# Nanobody variants against a Chryseobacterium response regulator

The target is a LytR/AlgR family response regulator transcription factor from Chryseobacterium, possibly a single domain of it.

Target sequence: MKSSGQRHRIDFNEILYVESIKDYVNIRTENEEFIVLDTLKSMEIQLSERFVRIHKFFIVNLDKIKSIGAKKVNFPGYEIPIGESYRAGLLDRLK

Starting nanobody, numbered sequentially along the chain: QVQLQESGGGLVQPGGSLRLSCAASGTGSFILALGWYRQAPGKERELVASIAEGGIELYAESVEGRFTISRDNVKNTLYLQMNSLKPEDTAMYYCRDLVTNSWGQGTQVTVSS

In silico complex, binder last:
Amino acid sequence: MKSSGQRHRIDFNEILYVESIKDYVNIRTENEEFIVLDTLKSMEIQLSERFVRIHKFFIVNLDKIKSIGAKKVNFPGYEIPIGESYRAGLLDRLK
Amino acid sequence: QVQLQESGGGLVQPGGSLRLSCAASGTGSFILALGWYRQAPGKERELVASIAEGGIELYAESVEGRFTISRDNVKNTLYLQMNSLKPEDTAMYYCRDLVTNSWGQGTQVTVSS
């Protein structure tokens, strides 16, 4: 699939999380969001190792996590659920 | 399987510029997602910039505003324009096909007075 030629320059260190919404991903930073025709699998490939998939629909930036609960990860102003099958992988990455 | 070869590294003074190139050959998977990584002595290899077919360019904070990733799909070549170079940019720079997880052999960039 080819884009319309539009380019998005994103500092991946500012990304809090990436969310899958139908055929799009929402890339959330503190101040803005980028809604792009892409997949979560493709984003996993493109992002640095500091990003981890924690749910069927979410990738989070380990460096931006405020706190981690039993079933969710907290960012300032946002809570992201942890999928049960993703929990062990998340905990391994936090060491 | 894609084969990658980097070039354009060298010795440059602080504030200088270099343009790295990565020529790709082999299968057609080159067009999907590509990245530049670097590894400084004693450090782990880190992502510097990546580009995907969807037009998203991702950059590390350490190179924000100074580096620009681009590609030429006709020549199957990935570029990294590096401006305002600093000593901390000194590293071996690697091209990577993010889909096939193929790496080039690297090109050395040294920023020193």

All structures and binding effects described here are computed predictions rather than laboratory measurements.

## 1. I56L

Q: The binder's Ile56, in CDR2, rests against the target's Val36 and Met43, and its backbone hydrogen-bonds to Gln46. Is the I56L variant predicted to bind less well than the starting design, our first template?

A: Yes, weaker binding is predicted, and the template stays. The variant has no reliable placement on the target. Leucine is just as large but branches farther from the backbone, so shape probably matters here.

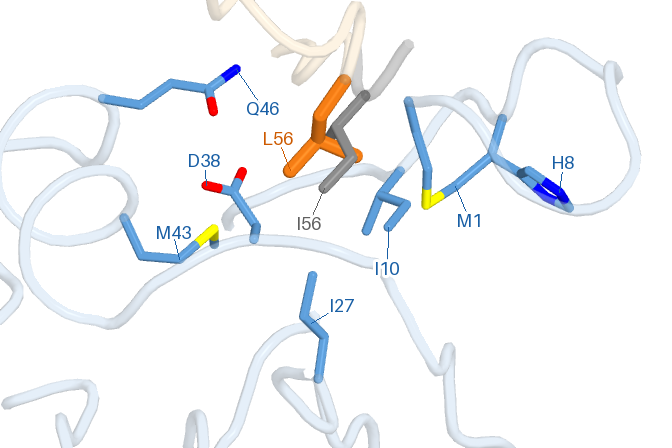
I56L near the target's Ile10, Met43 and Gln46, with the old side chain gray, the new one orange and target residues blue. Throughout, dashed lines are the polar contacts of just the one model drawn; a bond that most other predictions lack is treated as absent in the text.

## 2. Y59T

Q: The binder's Tyr59, in CDR2, lies against the target's Arg9 and hydrogen-bonds to it, while pairing backbones with Ile10 and Phe12. How would you characterise the effect of Y59T?

A: Unfavourable: predicted binding suffers greatly, and the template stands. No dependable pose emerges. Threonine keeps a hydroxyl but probably lacks the reach and broad ring face to support Arg9.

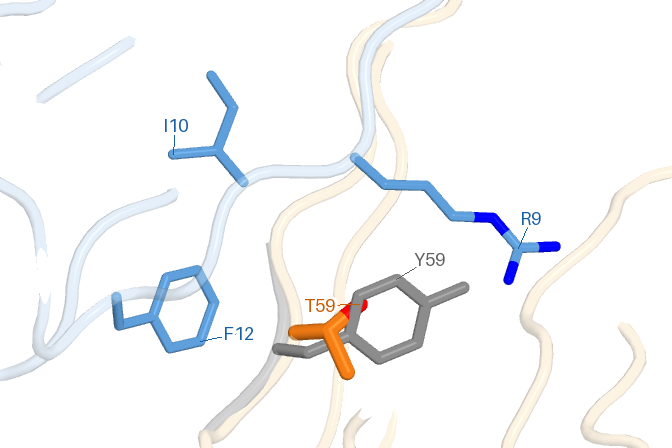
Y59T with the target's Arg9, Ile10 and Phe12.

## 3. I51V + Y59K

Q: In the binder's CDR2, Ile51 grazes the target's Gln46, and Tyr59 engages Arg9. How would you describe the impact of I51V + Y59K?

A: Strongly negative, most likely, so neither is kept. The complex cannot be modelled with confidence. Lysine would trade the ring for a positive charge beside Arg9, a plausible liability, though the valine's share is unknown.

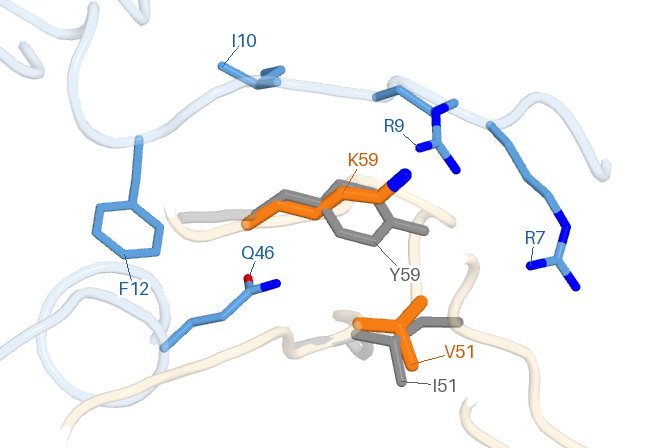
I51V + Y59K laid onto the template's pose, near the target's Arg9, Phe12 and Gln46.

## 4. E53D

Q: The binder's Glu53, in CDR2, makes no lasting contact with the target. Does E53D make a better or a worse binder?

A: A better binder, by prediction, and it becomes the template. Asp53 keeps the negative charge on a shorter side chain and has no lasting contact either. The contacts do not explain this gain.

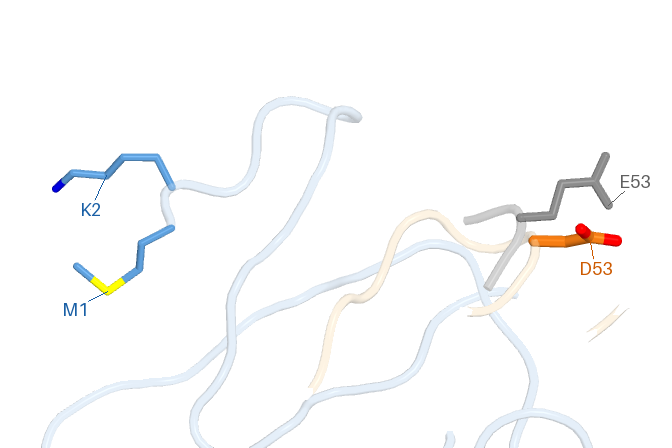
E53D with the target's Met1 and Lys2.

## 5. G54F + L98K

Q: The binder's Gly54 (CDR2) brushes the target's Val36, Leu37 and Asp38, while Leu98 (CDR3) lightly meets Ile45 and Gln46. Is G54F + L98K worth trying?

A: Probably not; binding is predicted to fall sharply, and both are dropped. The variant finds no trustworthy pose. A bulky ring in place of glycine may crowd the target near Asp38, but this pair alone cannot assign the loss.

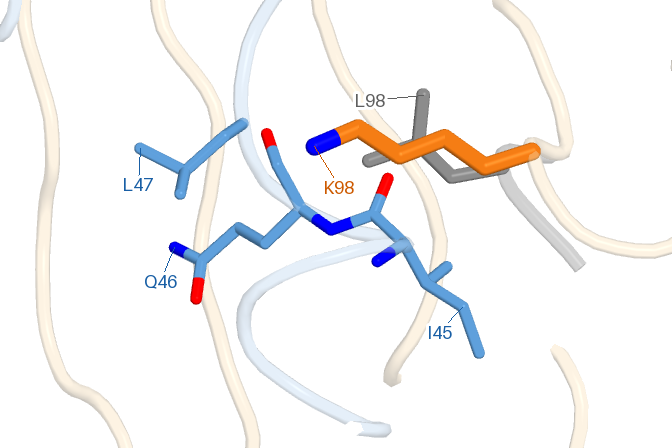
L98K laid onto the template's pose, beside the target's Ile45, Gln46 and Leu47.

## 6. E57S + L98S

Q: The binder's Glu57, in CDR2, forms salt bridges with the target's Arg7 and Arg9 and pairs backbones with His8 and Ile10. Leu98 skims Ile45 and Gln46. Hypothetically, would E57S + L98S make predicted binding worse or better?

A: Much worse, in the prediction, so the template is unchanged. The binder's position becomes uncertain. Serine cannot balance the arginines' charge, which is a likely cause, although shortening residue 98 may contribute.

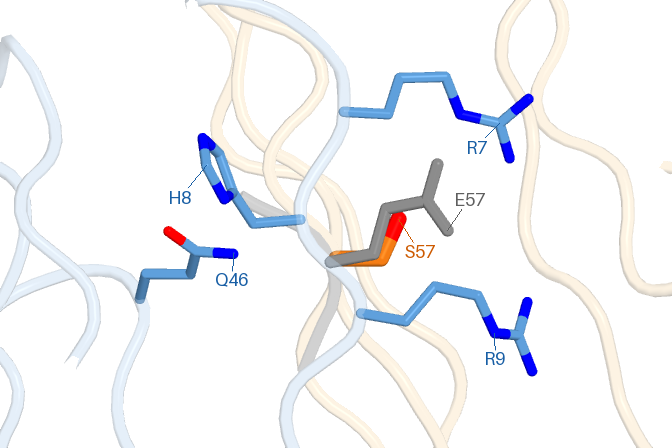
E57S laid onto the template's pose, near the target's Arg7, His8 and Arg9.

## 7. A33I + A52N

Q: The binder's Ala33 (CDR1) only just reaches the target's Ile45, and Ala52 (CDR2) sits against Gln46. Is the A33I + A52N variant predicted to bind less well than the template?

A: No; better binding is expected, and both enter the template. Ile33 packs against the target's helix at Ser42, Ile45 and Gln46. Asn52 hydrogen-bonds to Asp38 and Gln46 and still leans on the latter. The binder's Ser50 and Leu98 also gain contact with Gln46.

The larger side chains seem to fill space the alanines left, one with nonpolar surface and the other with an amide suited to polar neighbours. Their separate contributions are unknown.

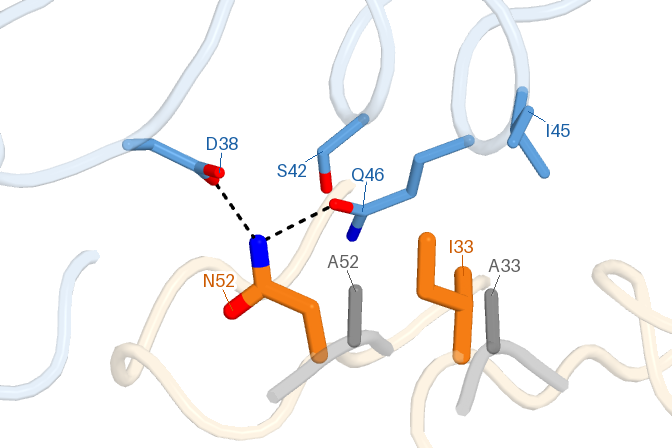
A33I + A52N with the target's Asp38, Ser42, Ile45 and Gln46.

## 8. I56V + L58Y

Q: The binder's Ile56 now lies against the target's Val36 and Asp38. Leu58, also in CDR2, nestles among Ile10, Phe12, Gln46 and Leu47. How would you characterise I56V + L58Y?

A: Unfavourable: predicted binding suffers badly, and the template holds. No convincing arrangement is found. Valine may underfill one site, while tyrosine may be too large and polar for the other; either could be responsible.

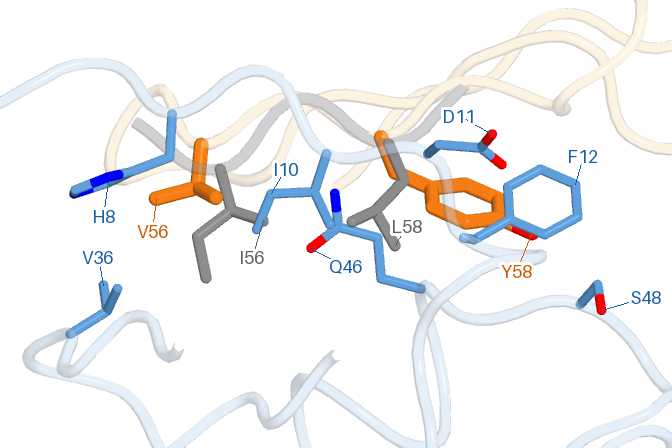
I56V + L58Y laid onto the template's pose, near the target's Ile10, Phe12, Val36 and Gln46.

## 9. I56L + Y59D

Q: The binder's Ile56 contacts the target's Val36, Asp38 and Gln46, and Tyr59 lies along Arg9. What impact would I56L + Y59D have?

A: A very negative one, most likely; neither is carried forward. The pose is again unreliable. I56L already hurts alone on the starting design, so aspartate's part is unclear. Its opposite charge to Arg9 does not rescue the variant, perhaps because it lacks tyrosine's packing surface.

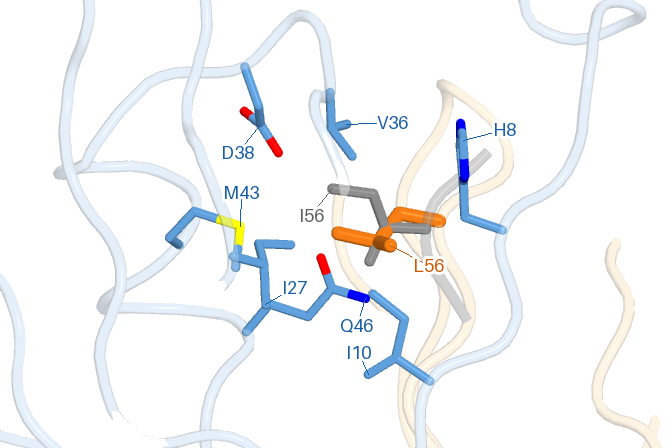
I56L with the target's Val36, Asp38, Met43 and Gln46.

## 10. I33M + Y59L

Q: The binder's Ile33 covers the target's Ser42, Ile45 and Gln46, while Tyr59 both touches and hydrogen-bonds to Arg9. Does I33M + Y59L give a better or a worse binder?

A: A far worse binder is predicted, and the template remains. The model settles on no credible complex. Leucine offers Arg9 neither a ring nor a hydroxyl, and the loss fits the other Tyr59 replacements. Flexible methionine may also suit the helix less well.

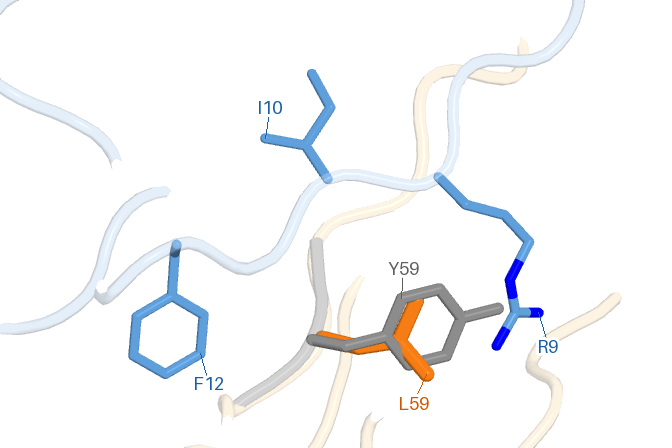
Y59L laid onto the template's pose, with the target's Arg9, Ile10 and Phe12.

## 11. I31S + G54N

Q: The binder's Ile31, in CDR1, has no persistent target contact. In this template, Gly54 just brushes the target's Ser4 and Gln6. Is I31S + G54N worth it?

A: Probably, yes. A gain in binding is predicted, and this becomes the template. Asn54 hydrogen-bonds to the target's Asp38 and the backbone of Leu37, and the binder's framework Glu64 now touches Asp11. Ser31 has no persistent contact.

A compact amide plausibly suits this polar spot better than the phenylalanine tried earlier, but Asn54 is not tested apart from Ser31.

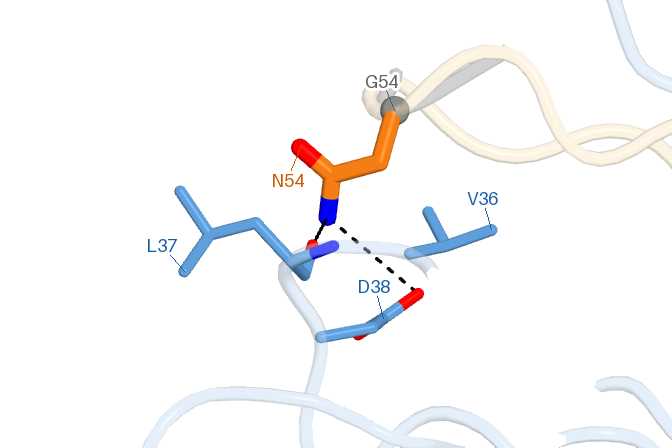
G54N with the target's Val36, Leu37 and Asp38.

## 12. L58R + L98F

Q: The binder's Leu58 sits among the target's Ile10, Phe12, Gln46 and Leu47, and Leu98 rests on Ile45 and Gln46. Hypothetically, would L58R + L98F worsen or improve predicted binding?

A: Worsen it greatly, by prediction, so both are discarded. No well-defined pose results. Burying arginine's charge in a mostly hydrophobic patch is probably costly, and the ring at 98 may add crowding.

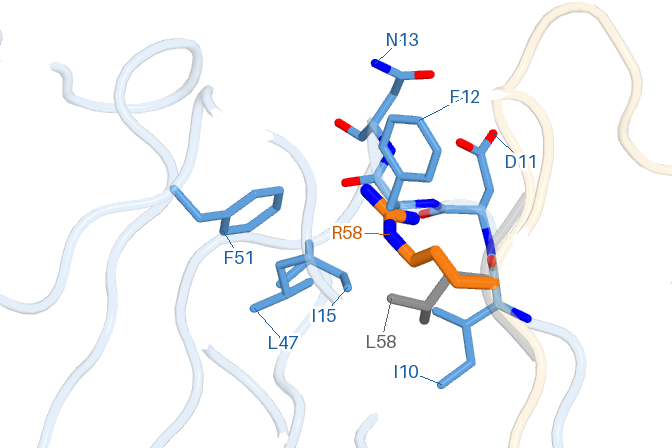
L58R laid onto the template's pose, near the target's Ile10, Phe12, Ile15 and Leu47.

## 13. N52H + L58P

Q: The binder's Asn52 hydrogen-bonds to the target's Asp38 and Gln46, and Leu58 fills the patch around Ile10 and Phe12. Is the N52H + L58P variant expected to bind less well than the template?

A: Yes, much weaker binding is predicted, and the template stays. The docking is uncertain. Proline would lose leucine's reach and could distort the stretch that pairs with the target's strand. Histidine may also miss the amide's hydrogen bonds.

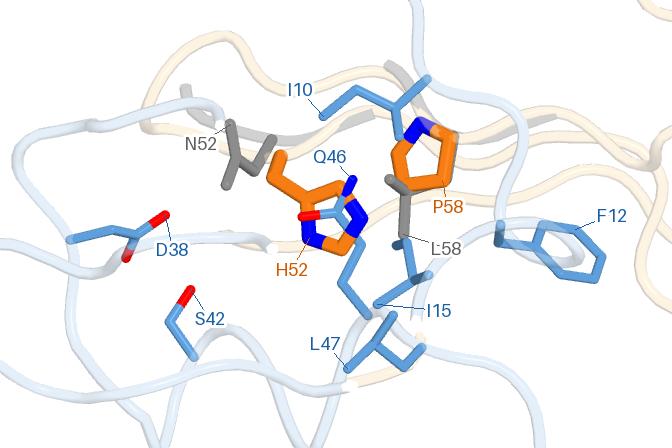
N52H + L58P laid onto the template's pose, near the target's Ile10, Phe12, Asp38 and Gln46.

## 14. L98K + V99E

Q: In the binder's CDR3, Leu98 lies against the target's Ile45 and Gln46, and Val99 grazes Ile45. How would you characterise L98K + V99E?

A: Neutral: predicted binding is about the same, so the template is retained. Lys98 keeps the packing and hydrogen-bonds to the backbone of Ile45, Gln46 and Leu47. Glu99 only grazes Ile45, and the binder's Ile56 gains packing against Gln46.

Lysine's amine suits the carbonyls at a helix end, but the new bonds may merely replace bonds to water. Its tolerance here points toward Phe54 as the problem in variant 5.

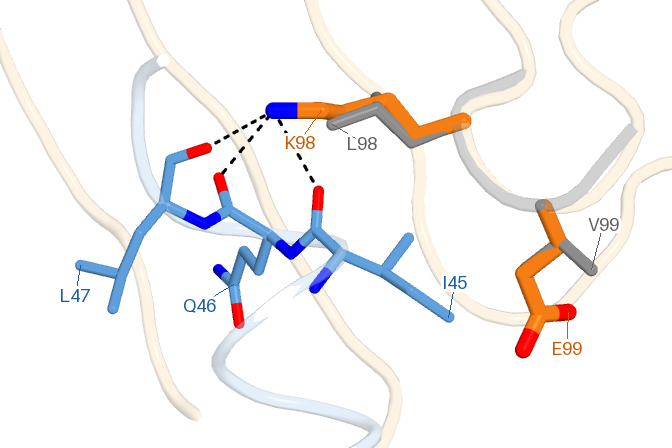
L98K + V99E with the target's Ile45, Gln46 and Leu47.

## 15. N52T + I56V

Q: The binder's Asn52 bridges the target's Asp38 and Gln46, and Ile56 packs against Val36 and Met43. How would you describe the impact of N52T + I56V?

A: Strongly negative, most likely, and neither is adopted. The binder cannot be placed with confidence. Both side chains shorten, so threonine may fail to span the polar partners and valine may leave a gap. Their effects cannot be separated.

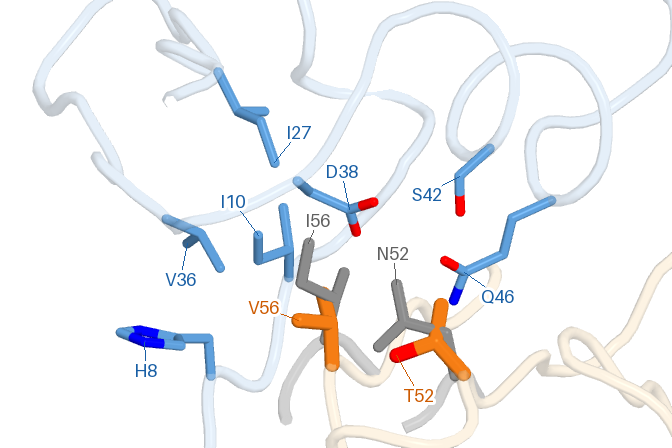
N52T + I56V laid onto the template's pose, near the target's Val36, Asp38 and Gln46.

## 16. S29P + L98K

Q: The binder's Ser29, in CDR1, has no regular target contact, while Leu98 meets the target's Ile45 and Gln46. Does S29P + L98K make a better or a worse binder?

A: Neither; predicted binding stays comparable, and the template is unchanged. Pro29 remains uninvolved. Lys98 keeps the packing and bonds to the backbone of Gln46 and Leu47. Packing on Gln46 is gained by the binder's Ile56 and lost by Ser50, suggesting a reshuffle without net benefit.

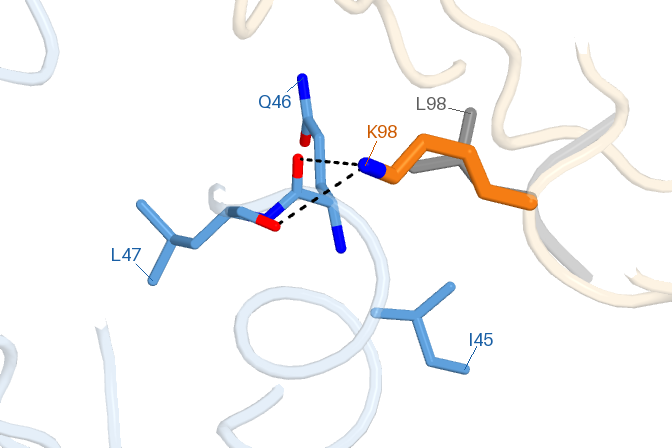
L98K beside the target's Ile45, Gln46 and Leu47.

## 17. D53G + L98K

Q: The binder's Asp53 has no sustained target contact, and Leu98 leans on the target's Ile45 and Gln46. Is D53G + L98K worth it?

A: Not for binding; little change is expected, and the template stays. Gly53 also lacks sustained contact. Lys98 packs as leucine does and bonds to the backbone of Ile45, Gln46 and Leu47, while Ile56 again gains the Gln46 packing that Ser50 loses. A negative charge at 53 appears dispensable.

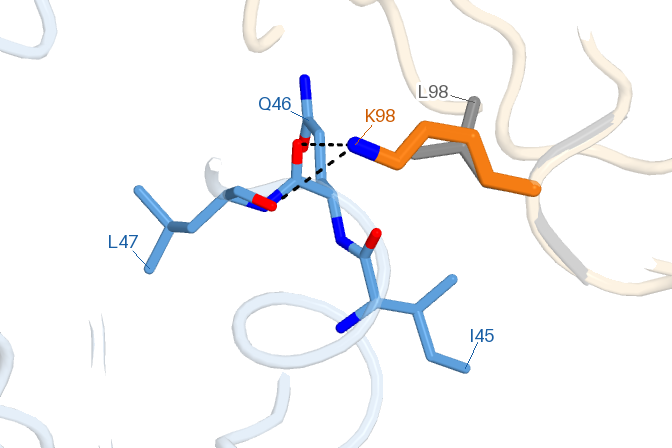
L98K with the target's Ile45, Gln46 and Leu47.

## The resulting design

The best design is variant 11, which carries I31S + A33I + A52N + E53D + G54N. It is predicted to bind far better than the start, and its interface is modelled with confidence.

Final sequence: QVQLQESGGGLVQPGGSLRLSCAASGTGSFSLILGWYRQAPGKERELVASINDNGIELYAESVEGRFTISRDNVKNTLYLQMNSLKPEDTAMYYCRDLVTNSWGQGTQVTVSS

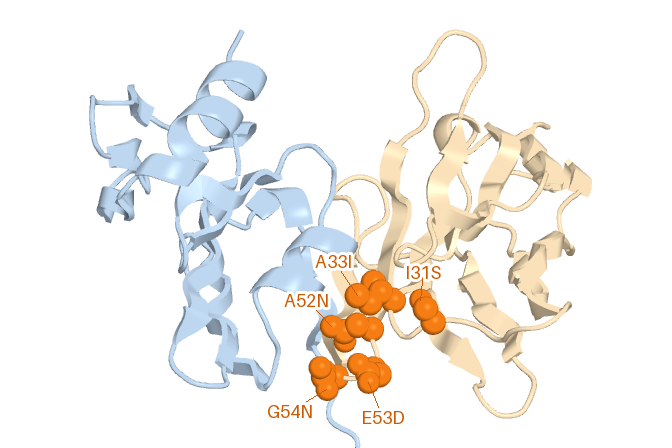
The final complex, with the target pale blue, the binder pale orange and the side chains that differ from the start as orange spheres.

## What this target wants from a binder

The predictions favour a CDR2 that runs alongside the target's strand, with the binder's Gly55, Glu57 and Tyr59 pairing backbones with His8, Ile10 and Phe12. Along it, they favour an acid at 57 facing Arg7 and Arg9, and tyrosine at 59 against Arg9. Closely fitting hydrophobic side chains complete this core: Ile56 on the target's Val36 and Met43, and Leu58 among Ile10, Phe12 and Leu47. The binder's framework Leu47 and Ala60 also cover Phe12.

Around the core, the predictions favour isoleucine at 33 against the target's helix, Ser50 bonding to Gln46, and asparagines at 52 and 54 reaching Asp38. Position 98 accepts leucine or lysine, and the substitutions tried at 29 and 99 appear tolerated.

They discourage bulk at 54, reshaping Ile56, putting a charge, a large ring or proline at 58, and giving up Glu57 or Tyr59. Only I56L and Y59T are shown to lower predicted binding on their own; the other warnings are inferred from paired substitutions.